# Sixteen Chains of Reasoning: Not Needed, Just One Nanobody and a Fish Lectin-Like Protein*Please discard the title line above, which was a drafting slip. The document starts below.*

# Refitting a Nanobody to a Fish CD209-Like Protein

The target is CD209 antigen-like protein E from a teleost fish (Euteleosteomorpha), and the sequence used may be a single domain of it. It belongs to the C-type lectin-like family, many of whose members bind sugars. The binder is a nanobody, a single antibody domain that grips mainly through three loops, CDR1 to CDR3.

Every structure and every change in binding described here was computed, not measured at the bench.

Target sequence: MSHVRRQQGWVLFQNRFYYISSDTKSWHDSKADCVQKGADLVIINSKEEQVSLRNFLRKFKKRVWIGLTDKETEGVWKWVDGTQLSISFWIPGEPNNFEGKDEDCGEIRYYDQEDSWNDAPCDMQINWICEQAP

Starting binder sequence: QVQLVESGGRLVQTGGSLRLSCAASGDTSGLIISGWFRQAPGKEREFVAAILWDDGDSYYADSVAGRFTISRDNAKNTVALQMNSLKPEDTAIYYCAALVEDSSGRFFNYWGQGTQVTVSS

Structure prediction before any mutation:
Amino acid sequence: MSHVRRQQGWVLFQNRFYYISSDTKSWHDSKADCVQKGADLVIINSKEEQVSLRNFLRKFKKRVWIGLTDKETEGVWKWVDGTQLSISFWIPGEPNNFEGKDEDCGEIRYYDQEDSWNDAPCDMQINWICEQAP
Amino acid sequence: QVQLVESGGRLVQTGGSLRLSCAASGDTSGLIISGWFRQAPGKEREFVAAILWDDGDSYYADSVAGRFTISRDNAKNTVALQMNSLKPEDTAIYYCAALVEDSSGRFFNYWGQGTQVTVSS
């Protein structure tokens, strides 16, 4: 059974409209798609937002890009709005910031846990979440 | 441009029922999803219910599931929230929201001004 009941991928919760992709893209192409829609990759600023998104993703059962990357300075994670990461929900042991990859980007992968973020190569193609600007 | 106008908020007794309505006007051809949020004094605005315009699929916050029903009327571009078994905790300003796609594929959100619901014990 397809999840196309949410036509065009939009859902409303947590005081915002979110787009959940049905396709996969790299982190950069995912960000560009959000921007084309008048949105951007999701920024998670609170435990309440993290829990709500994670609960939704447990039903969706796909890993998704969020608006987090360390591409400008390895090991320094920033949101797509330029702010530096403060509250975080990494799975224990992440981000590992291991060398051998160009840059890493943030994803929600372990959606069965509250601390569910993972770092992944930005070129990997996975689903993504946009959030509409207020 | 779309305008959303809520109506129907008033004072009701615990256990009572109330129906809210949200009328969308303007360029409504791109309506995708509409819904209701509420904000109690001193609290953050919280999600209540949403409905997809294309097929009528709907979903609810856990706190209202089984008591509230969202519905839409495509001919009138209206969304309604039927609220049954009301509790004092349902006291809030209720806001209608909508997401609209324009002809270029961009999405915009719109919010109404709110309607007050007060549930007395």

Residues are numbered sequentially along each chain, not by an antibody scheme.

The site combines a flexible, positively charged start (target Arg5 and Arg6), a strand with greasy and aromatic side chains (Trp10 to Phe13, with Phe17 nearby), a short stretch around Lys37, and the tail near Gln132. In the starting model, the binder's CDR2 faced the arginines and Leu12, while CDR3 reached Trp10, Phe17, Lys37 and the tail. Each trial below was compared with the baseline, the best design so far.

## 1. Phenylalanine 107 to methionine, asparagine 109 to phenylalanine

Together, these CDR3 substitutions were predicted to impair binding greatly, so the baseline stayed. Phe107 had packed against target Trp10 and Lys37, and the side chain of Asn109 had hydrogen-bonded to the backbone of Ala133. The variant gave no reliable placement. A likely reason is the loss of an aromatic ring at 107 and a polar group at 109, though the pair cannot be separated.

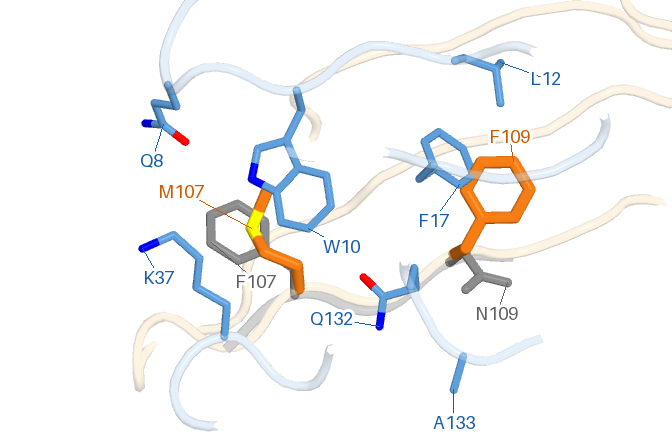
Phenylalanine 107 to methionine and asparagine 109 to phenylalanine, laid onto the earlier pose near target Trp10, Lys37 and Ala133, with the old side chains gray, the new ones orange and the target's residues blue. Dashes in these pictures mark polar contacts in a single prediction; some don't hold up in repeat predictions, and the text doesn't count them.

## 2. Tyrosine 59 to glutamate, phenylalanine 108 to leucine

This pair was predicted to impair binding severely, and the baseline was kept. In CDR2, Tyr59 had hydrogen-bonded through its side chain to the backbone of target Leu12; Phe108, in CDR3, only brushed Gln132. Neither new residue could be placed with confidence. Glutamate may suit the greasy surroundings of Leu12 poorly because it is charged, but the leucine may also have contributed.

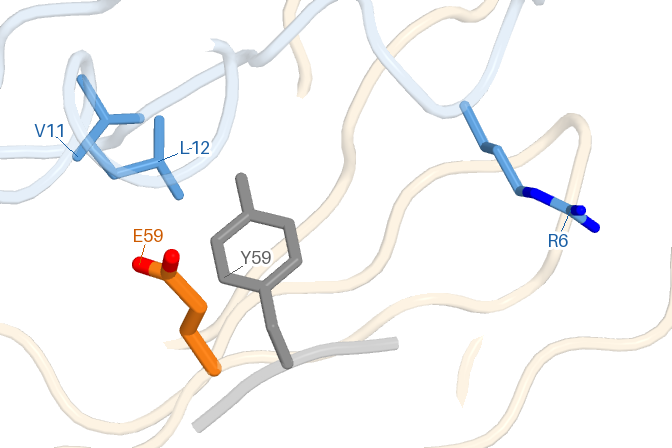
Tyrosine 59 to glutamate, beside target Arg6, Val11 and Leu12.

## 3. Isoleucine 33 to leucine, glycine 35 to arginine

Binding was again predicted to be much impaired by this CDR1 pair, which was not carried forward. Ile33 had packed against target Val11 and Phe17, while Gly35 sat close to Leu12 with little contact. The model offered no trustworthy position for either replacement. Arginine brings bulk and charge where there had been no side chain, a plausible source of trouble, but this trial does not isolate it.

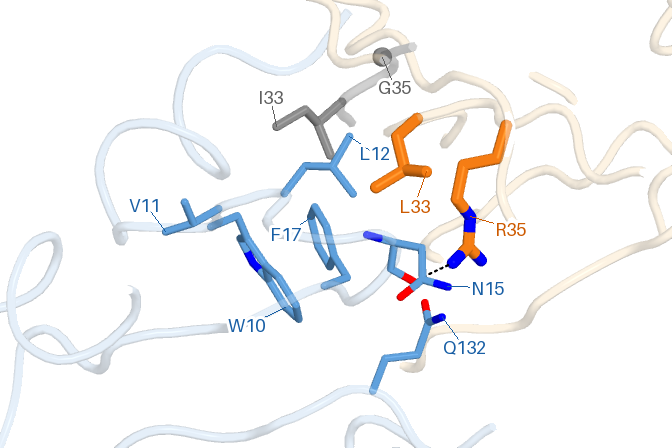
Isoleucine 33 to leucine and glycine 35 to arginine, near target Val11, Leu12 and Phe17.

## 4. Isoleucine 33 to proline, asparagine 109 to methionine

The combination was predicted to impair binding by a large margin, leaving the baseline unchanged. Ile33 had rested on target Val11 and Phe17; Asn109 had touched Phe17 and Gln132 and hydrogen-bonded to the backbone of Ala133. No dependable contacts replaced these. Methionine cannot supply asparagine's polar amide, and proline is a rigid substitute for isoleucine, so either could be responsible.

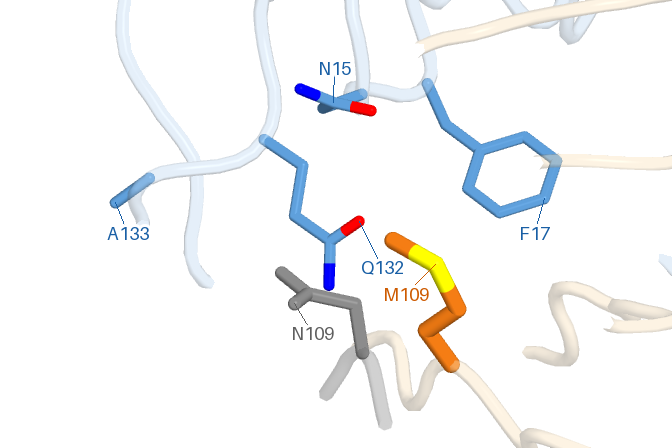
Asparagine 109 to methionine, near target Phe17, Gln132 and Ala133.

## 5. Aspartate 55 to glutamate, glutamate 101 to aspartate

This exchange of acids was predicted to impair binding greatly, and neither substitution was kept. Asp55 in CDR2 had lain near target Arg5, and Glu101 in CDR3 near Gln8, both with only slight contact. The new side chains had no confident placement. Both positions kept their negative charge and changed only in length, so the contacts do not explain so large an effect.

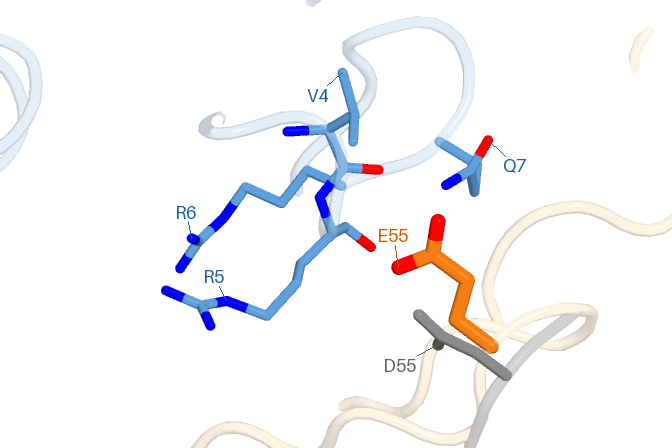
Aspartate 55 to glutamate, laid onto the earlier pose near target Arg5 and Arg6.

## 6. Alanine 98 to serine

This substitution was predicted to leave binding about the same, and the baseline was retained. Residue 98, in CDR3, grazed target Phe17 both before and after. Elsewhere, the binder's Arg106 gained a side-chain hydrogen bond to the backbone of Val35, without a clear predicted benefit. Serine is only slightly larger than alanine, which fits the small effect.

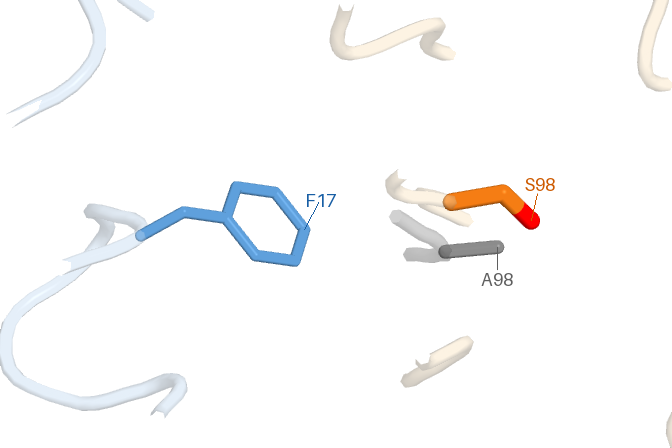
Alanine 98 to serine, beside target Phe17.

## 7. Alanine 50 to valine

Valine here was predicted to impair binding, plainly though not drastically, so alanine stayed. Ala50, in CDR2, had packed against target Leu12, whereas the valine could not be placed reliably. Both side chains are greasy, so added bulk is the likelier problem.

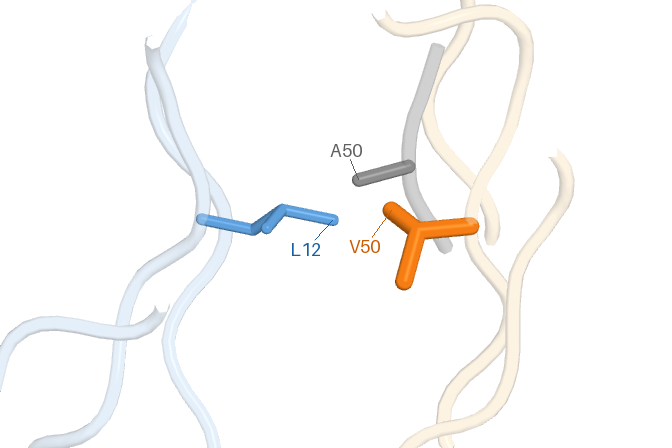
Alanine 50 to valine, beside target Leu12.

## 8. Asparagine 109 to aspartate

On its own, this substitution was predicted to impair binding greatly, and it was set aside. Asn109 had packed against target Phe17 and Gln132 and hydrogen-bonded to the backbone of Ala133; the aspartate had no confident contacts. The two residues are nearly the same size, so the likely cause is the exchange of a neutral amide for a negative charge.

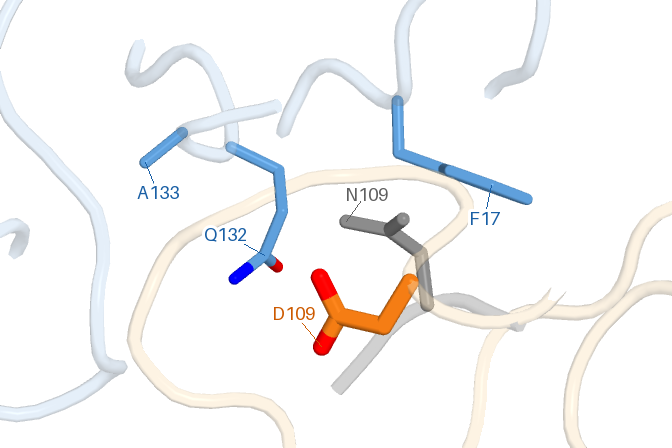
Asparagine 109 to aspartate, laid onto the earlier pose near target Phe17, Gln132 and Ala133.

## 9. Phenylalanine 107 to tyrosine, phenylalanine 108 to tyrosine

The two tyrosines were predicted to improve binding, and both entered the baseline. Tyr107 kept its predecessor's packing on target Trp10 and Lys37 and its backbone hydrogen bonds to Lys37 and Gln132, while Tyr108 still only skimmed Gln132. Elsewhere, the binder's Asp54 and Asp55 gained salt bridges with Arg6, though some packing was lost. Tyrosine retains the aromatic ring and adds polarity, but the direct contacts do not show which substitution helped.

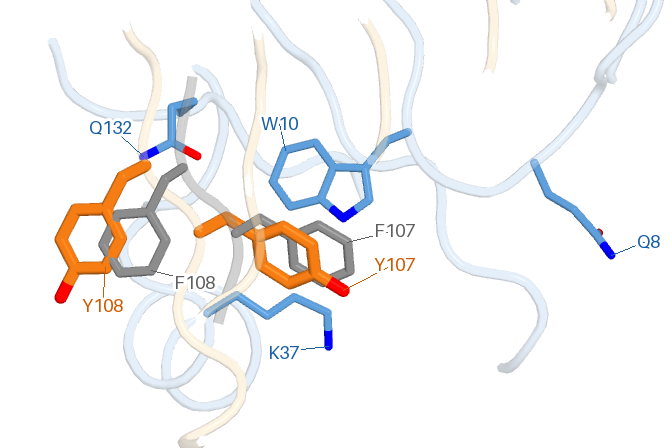
Phenylalanine 107 and phenylalanine 108 to tyrosine, near target Trp10, Lys37 and Gln132.

## 10. Asparagine 109 to aspartate

Retested in the new baseline, this substitution was predicted to impair binding greatly and was not adopted. Asn109 now packed against target Phe17 and Gln132, and the aspartate again had no reliable placement. The added negative charge remains the simplest explanation.

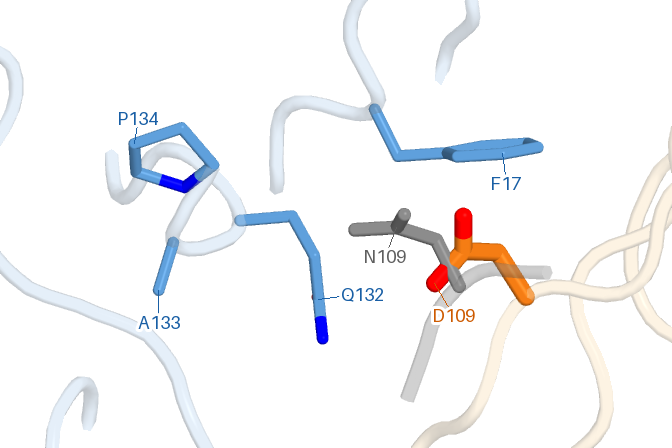
Asparagine 109 to aspartate in the updated baseline, near target Phe17, Gln132 and Ala133.

## 11. Leucine 99 to methionine

Methionine was predicted to impair binding severely, so leucine remained. Leu99, in CDR3, had packed against target Trp10, Phe17 and Gln132, contacts that the model could not confidently rebuild. Both side chains are greasy and similar in size, so the contacts alone do not account for the scale of the loss.

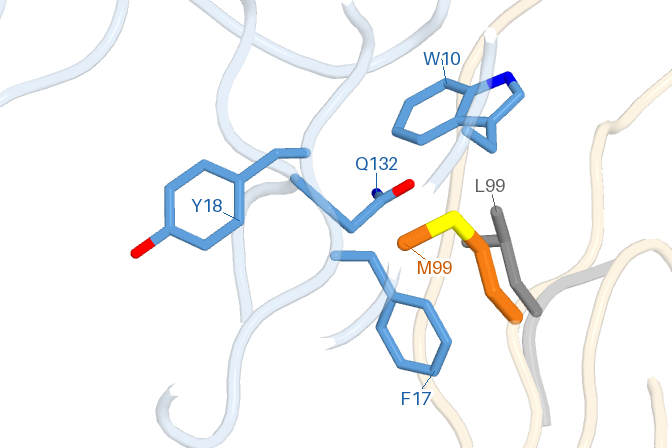
Leucine 99 to methionine, laid onto the earlier pose near target Trp10, Phe17 and Gln132.

## 12. Aspartate 57 to serine, tyrosine 107 to phenylalanine

This pair was predicted to impair binding, a plain rather than large effect, and the baseline stood. In CDR2, Asp57 had packed against target Arg5 and formed a salt bridge with it; Ser57 made no steady contact. Phe107 kept every listed contact of Tyr107. Losing the negative charge opposite Arg5 is a reasonable explanation, although the change at 107 may have played a part.

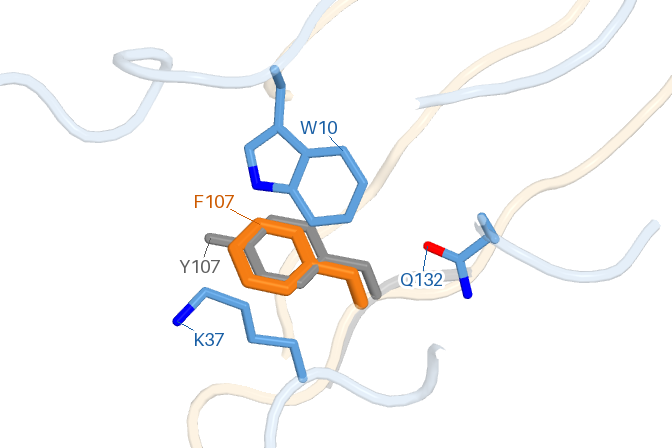
Tyrosine 107 to phenylalanine, near target Trp10, Lys37 and Gln132.

## 13. Alanine 50 to phenylalanine, arginine 106 to histidine

Together, these were predicted to impair binding greatly, and neither was carried forward. Ala50 had packed against target Leu12, and the side chain of Arg106 had hydrogen-bonded to the backbone of Val35. Neither replacement settled into a believable position. Phenylalanine is far bulkier than alanine, which may be too much beside Leu12, but the histidine could also be to blame.

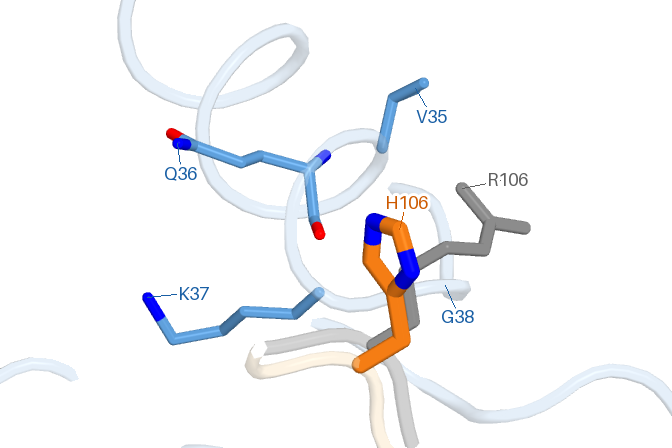
Arginine 106 to histidine, near target Val35, Gln36 and Lys37.

## 14. Glycine 35 to arginine

Alone this time, the arginine was predicted to impair binding greatly, and glycine was kept. Gly35 had barely met target Leu12. Arg35 formed a side-chain hydrogen bond to Gln132, but the whole binder adopted a different pose. One new bond apparently did not compensate; a large, charged side chain probably does not fit the original arrangement.

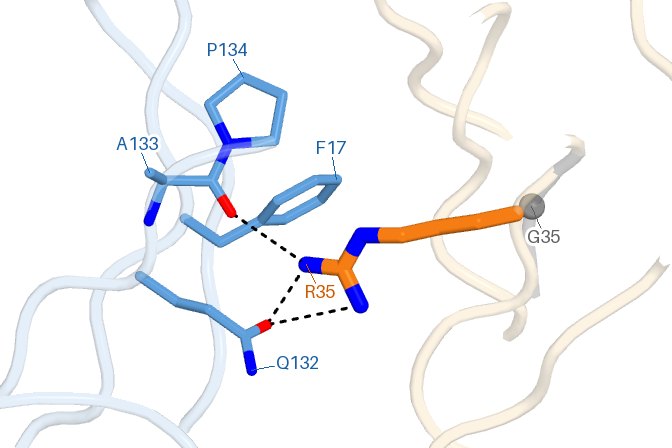
Glycine 35 to arginine, with the old binder laid onto the new pose near target Phe17, Gln132 and Ala133.

## 15. Leucine 52 to tyrosine

Tyrosine here was predicted to improve binding, and it joined the baseline alongside Tyr107 and Tyr108. Leu52, in CDR2, had packed against target Arg6. Tyr52 kept that contact and added a side-chain hydrogen bond to the backbone of Trp10. The likely advantage is a polar group that leucine lacks, on a side chain still able to pack.

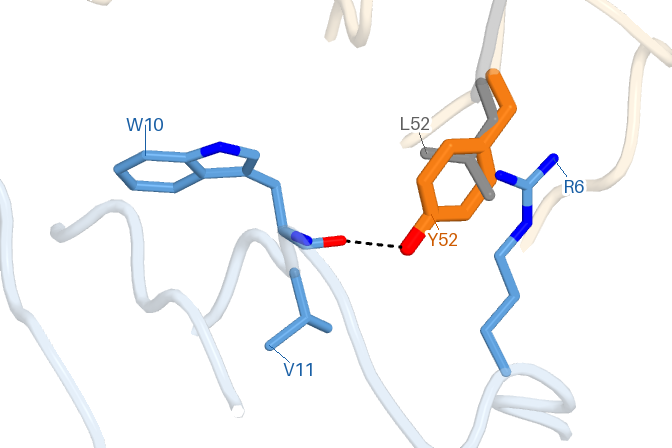
Leucine 52 to tyrosine, near target Arg6 and Trp10.

## 16. Glycine 35 to phenylalanine, aspartate 54 to tyrosine

This pair was predicted to impair binding greatly, and the baseline was left as it was. Gly35 had made slight contact with target Leu12, while Asp54 had formed a salt bridge with Arg6. Neither new side chain had a confident placement. Tyrosine cannot replace aspartate's negative charge opposite Arg6, but the bulk added at 35 may matter just as much.

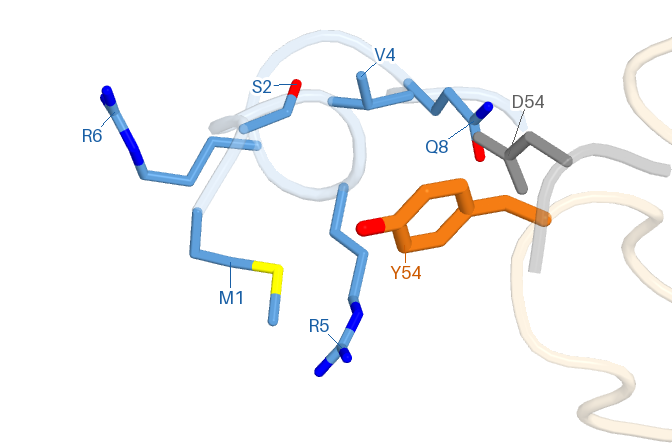
Aspartate 54 to tyrosine, near target Arg5 and Arg6.

## The final design

The best design carries three substitutions: leucine 52, phenylalanine 107 and phenylalanine 108, all to tyrosine. It was predicted to bind far better than the starting design, with moderate confidence in the modelled interface.

Final binder sequence: QVQLVESGGRLVQTGGSLRLSCAASGDTSGLIISGWFRQAPGKEREFVAAIYWDDGDSYYADSVAGRFTISRDNAKNTVALQMNSLKPEDTAIYYCAALVEDSSGRYYNYWGQGTQVTVSS

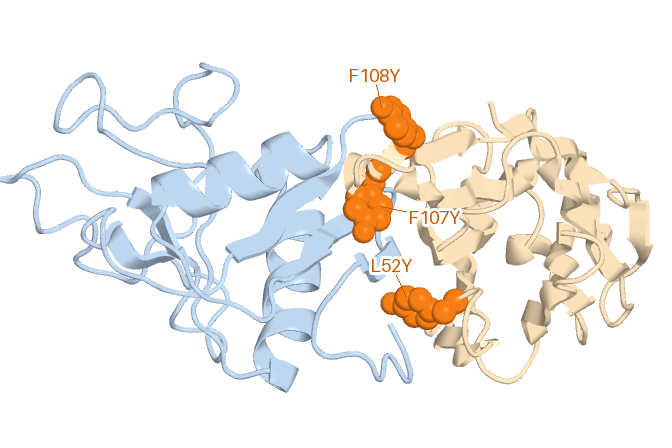
The whole final complex, with the target pale blue, the binder pale orange and the side chains that differ from the start shown as orange spheres.

## What this target wants from a binder

Against the target's Arg5 and Arg6, the predictions favor a cluster of acids in CDR2. Aspartates 54, 55 and 57 fill that role, although each was changed only alongside another residue. Tyrosine at 52 fits among them, packing on Arg6 and bonding to the backbone of Trp10.

Around Leu12, they favor restraint: a small alanine at 50 and glycine at 35. Valine at 50 and arginine at 35 each did worse alone; phenylalanine at either position was tested only in a pair. Tyrosine 59 also appears worth keeping for its hydrogen bond to Leu12, though its one replacement came with a second change.

In CDR3, the predictions favor leucine at 99, an aromatic residue at 107 and asparagine at 109. Tyrosine at 107 was part of an improved pair, but its advantage over phenylalanine was never isolated. At 109, aspartate failed to match asparagine in two baselines, and the greasy replacements fared badly in pairs. Position 98 seems more tolerant, accepting serine with little change.

What the predictions advise against is bulk beside Leu12, loss of negative charge opposite the arginines, and replacement of the neutral, polar side chain at 109.